# Designing a minibinder for a DUF600 family protein

The target is a DUF600 family protein from Novosphingobium.

Target sequence: MGSSDSADRQSNYRRIVDIIDEFVESDGKIFSYCMADDGFVSIAVYSEEGDHILRHDMLDKLSDPVLDAWYAEPKGKRWEYFELIINDADFTFDFTYPGEFDPDEGWSDRETRLLEKNLGRKPVDYGSAEGWVYPE

Starting binder: MEIDVVVDDEDEALRRRVARKVRKYLEKLLKDDPDTVPFRIRLGPGRAYVVVKNPNGLQPFYIYPDR

Computed backbone of the complex, before any changes:
């Protein structure tokens, strides 16, 4: 789904894309799975790297822009999660709202399903799990 | 589900609010995930950085305790 709402809404989501484009250099597609709620943000960013997928740690850069975009949506009409595909200069957000998903599907299972749906079945490099650095 | 929340800030009231909100969202998110792993929490300006480990690696979240 492309954005066809107000310029303010488009600007909020474009900022998320611009941040990802600035920090993720990839010739392939970029996929992001993001879940937000009242005072909560979880976002994963993946890039297609030929025959494998690379996961990027972008939470520090994206949590505030994401939550700003989420709160800017009218109350009662806020999405539960989005799927974002960035392909070269084009991007597409697909928003899923409360009541539109299986409430019994766990977070990890949903992320795996959406990743396979959007980037296919490829080995995933999660980066250095031992190299995770807390912000600040 | 039992979730250990480690908070290293001296503000006990804030610590309890963060812990409660973290438990709420992790229980919502992990209800079908059988693997419970250690959590790390660091408070920063207006948000708490939370890390959960699962079969897919380390999964970070931000929790905004005052929203």

All structures and binding effects here are model predictions, and experiments might show something different.

## Candidate 1: Q59N

Any binding penalty from Q59N?

Prediction: None, and no bonus either. In the binder's fourth strand, Gln59 only grazes target Arg55, Trp107 and Glu111. The shorter Asn hydrogen-bonds to Arg55 and rests against Trp107, to no clear benefit. The starting design remains the parent, the design that each candidate builds on and is compared with.

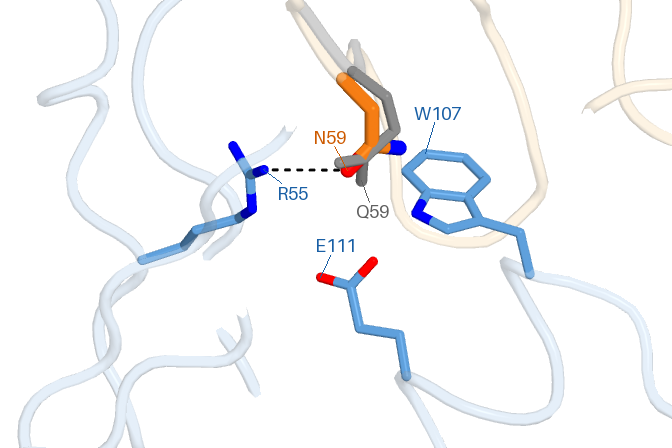
Q59N beside target Arg55, Trp107 and Glu111, with the old side chain gray, the new one orange and target residues blue. Dashes in these pictures mark polar contacts in a single prediction; the text follows the consensus of the predictions, so the two can differ.

## Candidate 2: I63K

What's the binding outcome of I63K?

Prediction: A reduction. Binder Ile63, also in strand 4, packs against target Phe40. With Lys there, the binder cannot be placed reliably. A charged side chain is probably a poor substitute at this hydrophobic contact, and Ile stays.

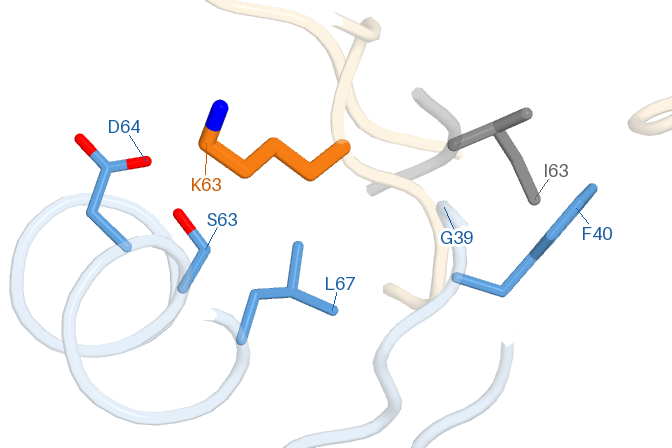
I63K near target Gly39, Phe40 and Leu67.

## Candidate 3: R47S and F61Y

Is binding lower or higher after R47S and F61Y?

Prediction: Lower. In the parent's third strand, Arg47 hydrogen-bonds to target Ser63 and forms a salt bridge with Asp64. Binder Phe61 nestles against target Phe40, Ser42 and Trp107. The candidate's pose is uncertain, and either the missing charge or the added hydroxyl could be responsible. Neither mutation is kept.

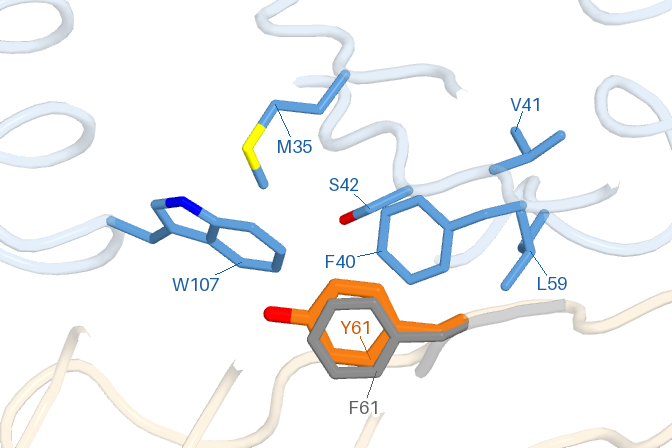
F61Y among target Met35, Phe40, Ser42 and Trp107.

## Candidate 4: K21V and Y49E

Do K21V and Y49E carry a binding penalty?

Prediction: No, nor a bonus. Val21, in the binder's first helix, gives up lysine's faint contact with target Asp38 and Gly39. In strand 3, Tyr49 packs against target Leu59 and Trp132, whereas Glu only brushes Trp132.

Binder Arg47 also loses its polar contacts, but binder Asp33, Thr36 and Val52 engage target Trp107, perhaps compensating. The parent is unchanged.

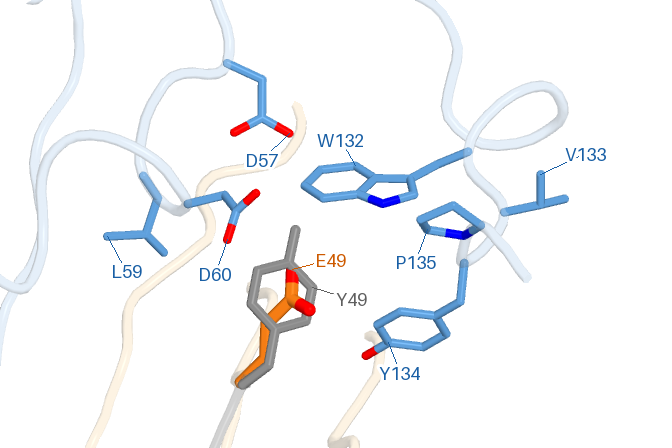
Y49E near target Leu59, Trp132 and Tyr134.

## Candidate 5: Y25E

What happens to binding with Y25E?

Prediction: No meaningful shift. Tyr25, in helix 1, lies against target Asp37 and Phe40 and hydrogen-bonds to the Asp38 backbone. Glu keeps only the Phe40 packing and brings a like charge near Asp37. New contacts from binder Lys21 to target Gly39, and binder Asp33 to target Trp107, may offset that. Tyr stays.

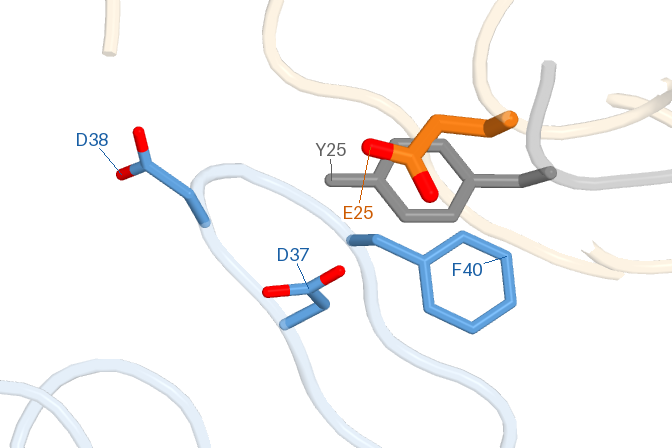
Y25E beside target Asp37, Asp38 and Phe40.

## Candidate 6: N54I

Does N54I leave binding lower or higher?

Prediction: Higher. Asn54, in a binder loop, skims target Trp107 and Ser108, and Ile skims only Ser108. Elsewhere, binder Arg40 gains packing against target Pro135. These small changes don't readily explain the gain, but this candidate becomes the parent.

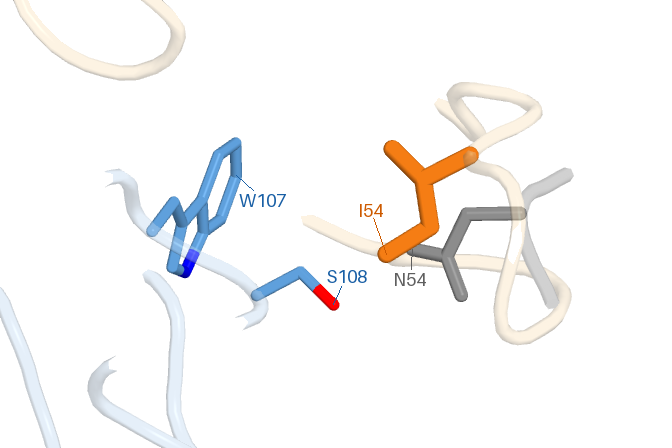
N54I next to target Trp107 and Ser108.

## Candidate 7: L29E, F39L, Q59Y and I63M

Any cost to binding from L29E, F39L, Q59Y and I63M?

Prediction: Yes, a large one. The parent's Leu29, in helix 1, packs against target Met35, Phe40 and Trp107. Its Gln59 hydrogen-bonds to target Ser42 and leans on Trp107, its Ile63 meets Phe40, and its Phe39 grazes target Tyr134.

No dependable pose emerges. Putting Glu among hydrophobic residues is a plausible cause, though the four effects can't be separated. All are dropped.

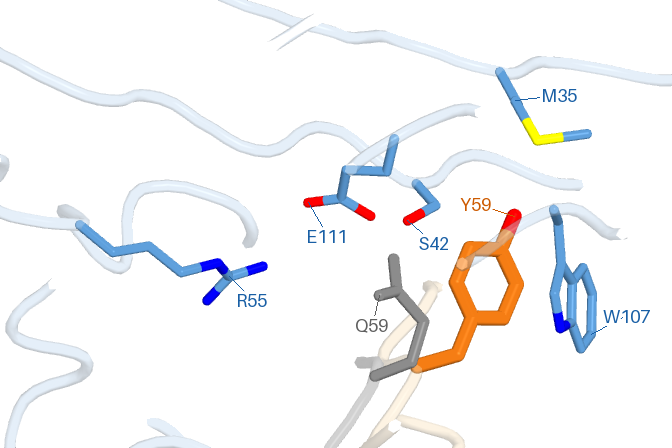
Q59Y among target Ser42, Arg55, Trp107 and Glu111.

## Candidate 8: V51T and I63D

How does binding fare with V51T and I63D?

Prediction: A steep reduction, with no trustworthy pose. Binder Val51, in strand 3, hardly reaches target Trp132, while binder Ile63 packs against target Phe40. Since Lys alone at position 63 also hurts, the charged Asp is the likelier cause. The pair is discarded.

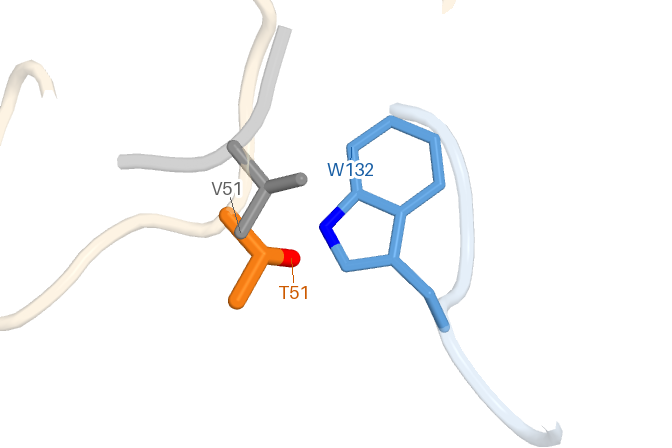
V51T near target Trp132, with the candidate laid onto the parent's pose.

## Candidate 9: D32H

Is binding weaker or stronger after D32H?

Prediction: Weaker. Asp32, in helix 1, has no lasting contact with the target. His hydrogen-bonds to the backbone of target Pro103 and packs against Gly106, while binder Asp33 bonds to target Ser108.

However, binder Leu29 loses its packing with target Met35 and its backbone bond to Trp107, and binder Arg40 leaves target Pro135. The losses seem to outweigh the gains, and Asp stays.

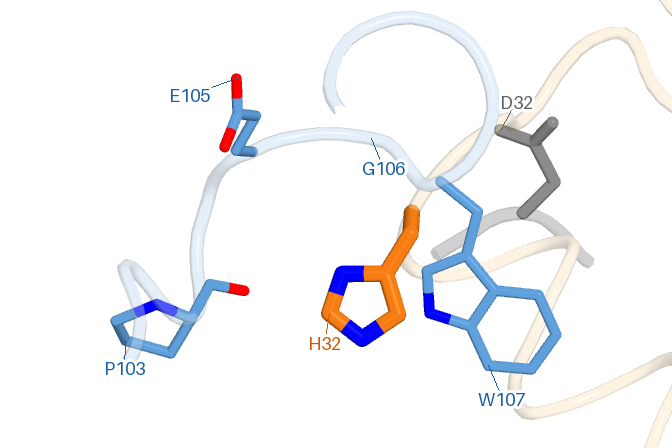
D32H near target Pro103, Gly106 and Trp107, with the parent laid onto the new pose.

## Candidate 10: V37T, F39E, R47Y and P55R

Is there a binding penalty for V37T, F39E, R47Y and P55R?

Prediction: Yes, a heavy one. Binder Val37 and Phe39, in strand 2, and Pro55, in a loop, make little or no target contact. Tyr cannot reproduce binder Arg47's salt bridge to target Asp64, but candidate 4 loses that bridge without a net cost, so more may be involved. The pose is unresolved, and the parent stands.

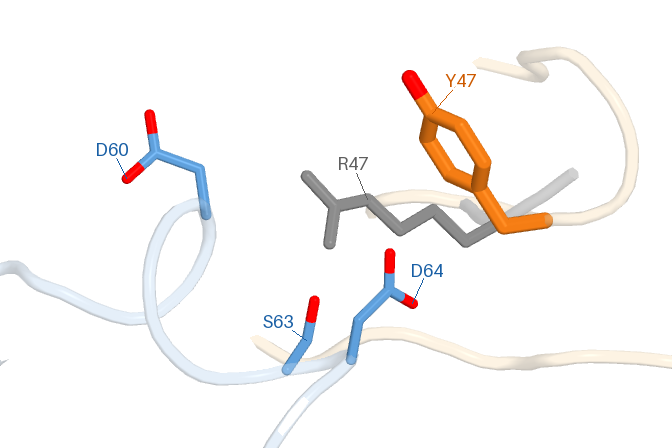
R47Y beside target Asp60, Ser63 and Asp64.

## Candidate 11: I3F, F39Y, R47E and N56Q

What's the binding outcome of I3F, F39Y, R47E and N56Q?

Prediction: A large reduction, with the binder's placement in doubt. The parent's Ile3, in strand 1, has no regular target contact, and its Phe39 and Asn56 just brush target Tyr134 and Ser108, respectively. R47E reverses a charge facing target Asp64, so repulsion may contribute, though it isn't tested alone. None is kept.

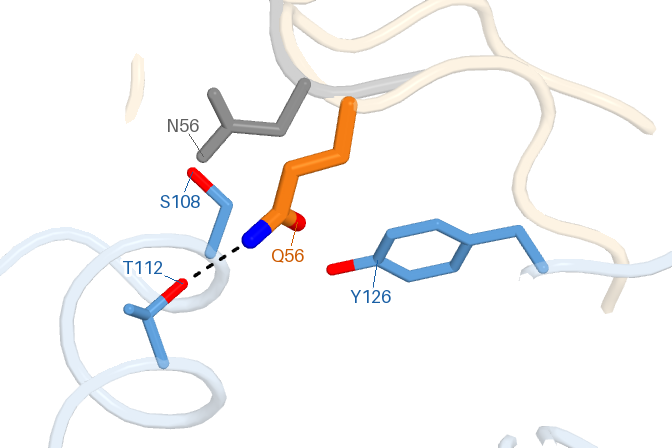
N56Q near target Ser108, Thr112 and Tyr126.

## Candidate 12: V52M

Is binding lower or higher with V52M?

Prediction: Higher. The parent's Val52, in strand 3, makes no consistent target contact. The longer, flexible Met packs against target Trp107, a plausible source of the gain.

The pose also shifts. Binder Asp33 engages target Gly106 and Trp107, and binder Leu29 rearranges its bonding to Trp107 and leaves Met35. Binder Lys28 loses its salt bridge to target Asp37. This is the new parent.

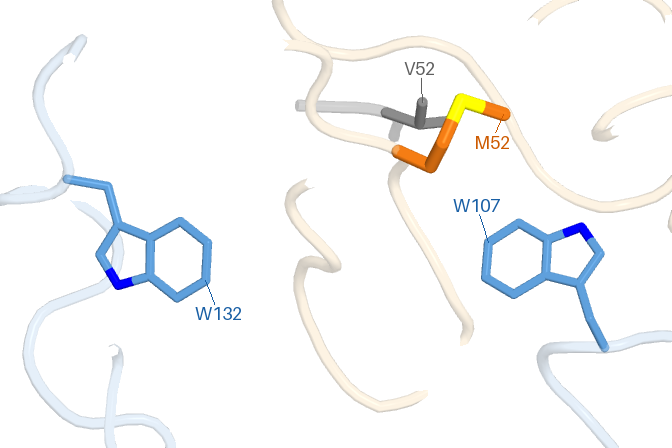
V52M with target Trp107 and Trp132.

## Candidate 13: I41Y and Y49W

Any binding penalty from I41Y and Y49W?

Prediction: Yes, a penalty. Binder position 41, in strand 2, has no sustained target contact as either Ile or Tyr. Binder Tyr49 packs against target Tyr134 and Pro135, while the larger Trp covers Trp132, Val133 and Tyr134. Binder Asn56 loses a hydrogen bond to target Tyr126. The contacts leave the cause unclear, and both mutations are dropped.

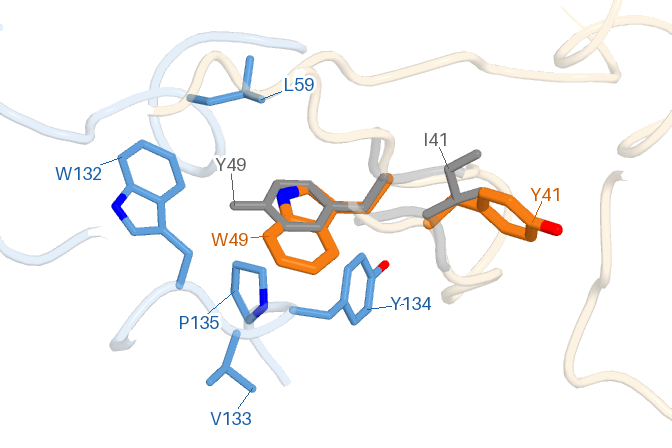
Y49W and I41Y, shown with target Trp132, Val133, Tyr134 and Pro135.

## Candidate 14: Y49D and I54T

What do Y49D and I54T do to binding?

Prediction: They improve it. Binder Asp49 trades tyrosine's packing for a glancing contact with target Tyr134. Binder Thr54, branched like Ile, preserves the parent's packing against target Trp107 and Ser108.

Binder Tyr25 gains a hydrogen bond to target Asp37, while binder Arg47 and Tyr64 lose polar contacts with target Asp60 and Asp64, respectively. Neither mutation can take sole credit, and both carry forward.

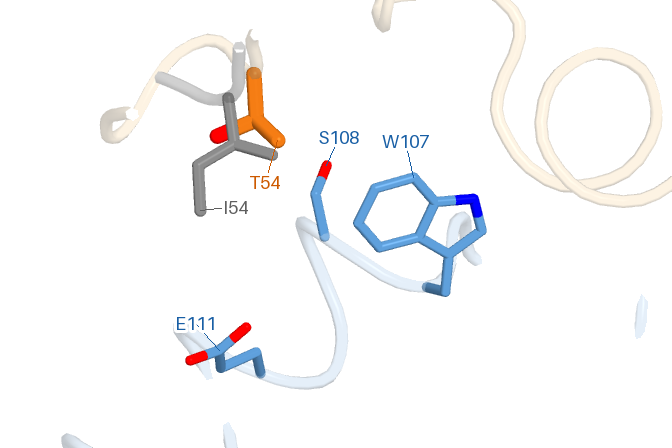
I54T beside target Trp107, Ser108 and Glu111.

## Candidate 15: D4E, V18A, F39R and P60V

Does binding fall or rise after D4E, V18A, F39R and P60V?

Prediction: It rises. Binder Glu4 loses aspartate's faint contact with target Tyr134, and position 18, in helix 1, remains out of contact. Binder Arg39 newly brushes target Pro135 and Glu136, whose charge may suit it.

Like Pro, binder Val60 bonds through its backbone to target Ser42 and packs against Leu59, though it loses Trp132. Valine's preference for strands may help, but no single cause is established. All four join the parent.

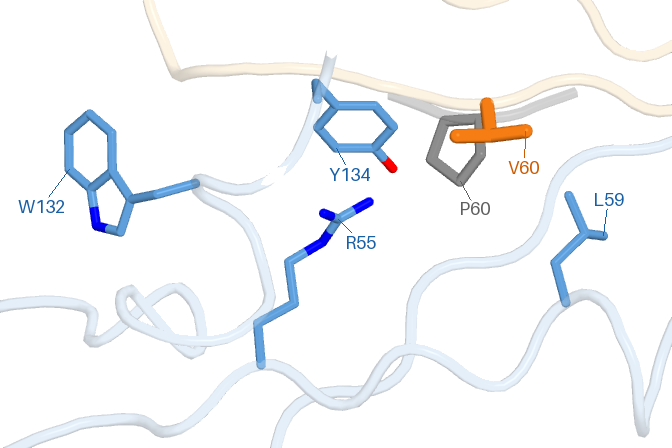
P60V near target Arg55, Leu59 and Trp132.

## Candidate 16: Y25Q

Does Y25Q come at a cost to binding?

Prediction: Yes, a large one. Binder Tyr25 now hydrogen-bonds to target Asp37 and the Asp38 backbone, and packs against Asp37 and Phe40. Gln retains only the Phe40 contact. Since Glu is tolerated in the starting design, reliance on Tyr may have grown as the interface changed. The mutation is rejected.

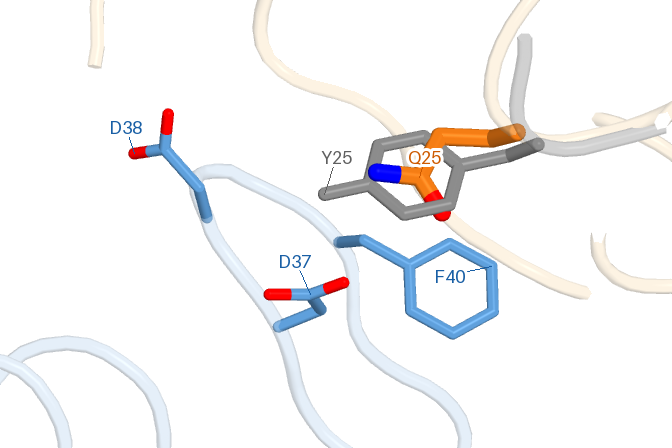
Y25Q beside target Asp37, Asp38 and Phe40.

## The resulting binder

Candidate 15 is the best design, with a confidently modelled interface and far better predicted binding than the start. It carries D4E, V18A, F39R, Y49D, V52M, N54T and P60V.

Final sequence: MEIEVVVDDEDEALRRRAARKVRKYLEKLLKDDPDTVPRRIRLGPGRADVVMKTPNGLQVFYIYPDR

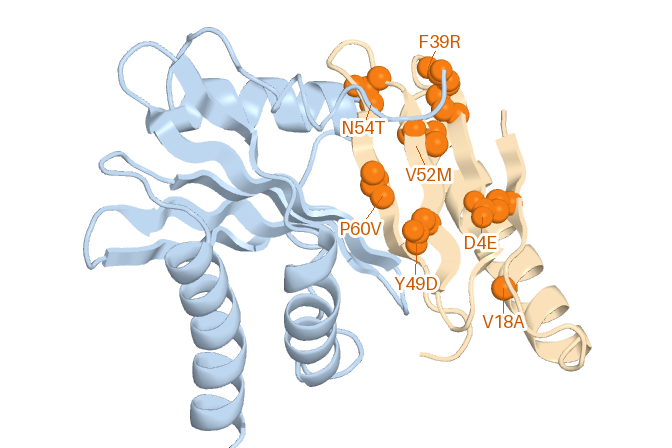
The final complex, with the target pale blue, the binder pale orange and side chains that differ from the start as orange spheres.

## What this target wants

The predictions favor a binder strand that pairs with the target's backbone, binder Tyr62 with target Val41 and binder Tyr64 with target Gly39. These tyrosines also pack against the target helix bearing Leu59, Ser63 and Leu67. There, binder Arg67 forms salt bridges with target Asp64 and Asp68.

Target Phe40 and Trp107 appear to want hydrophobic cover. Binder Leu29 and Phe61 reach both, Ile63 covers Phe40, and Met52 and Thr54 meet Trp107. Around them, the modelled interface uses polar partners: binder Tyr25 for target Asp37 and Asp38, binder Asp33 for target Ser108, and binder Gln59 for target Ser42 and Glu111.

The predictions argue against charge at binder position 63, His at 32 and, in the final design, Gln at 25. Position 49 needs no aromatic ring. Replacing Leu29, Arg47 or Phe61 calls for caution, although the evidence comes only from combined mutations.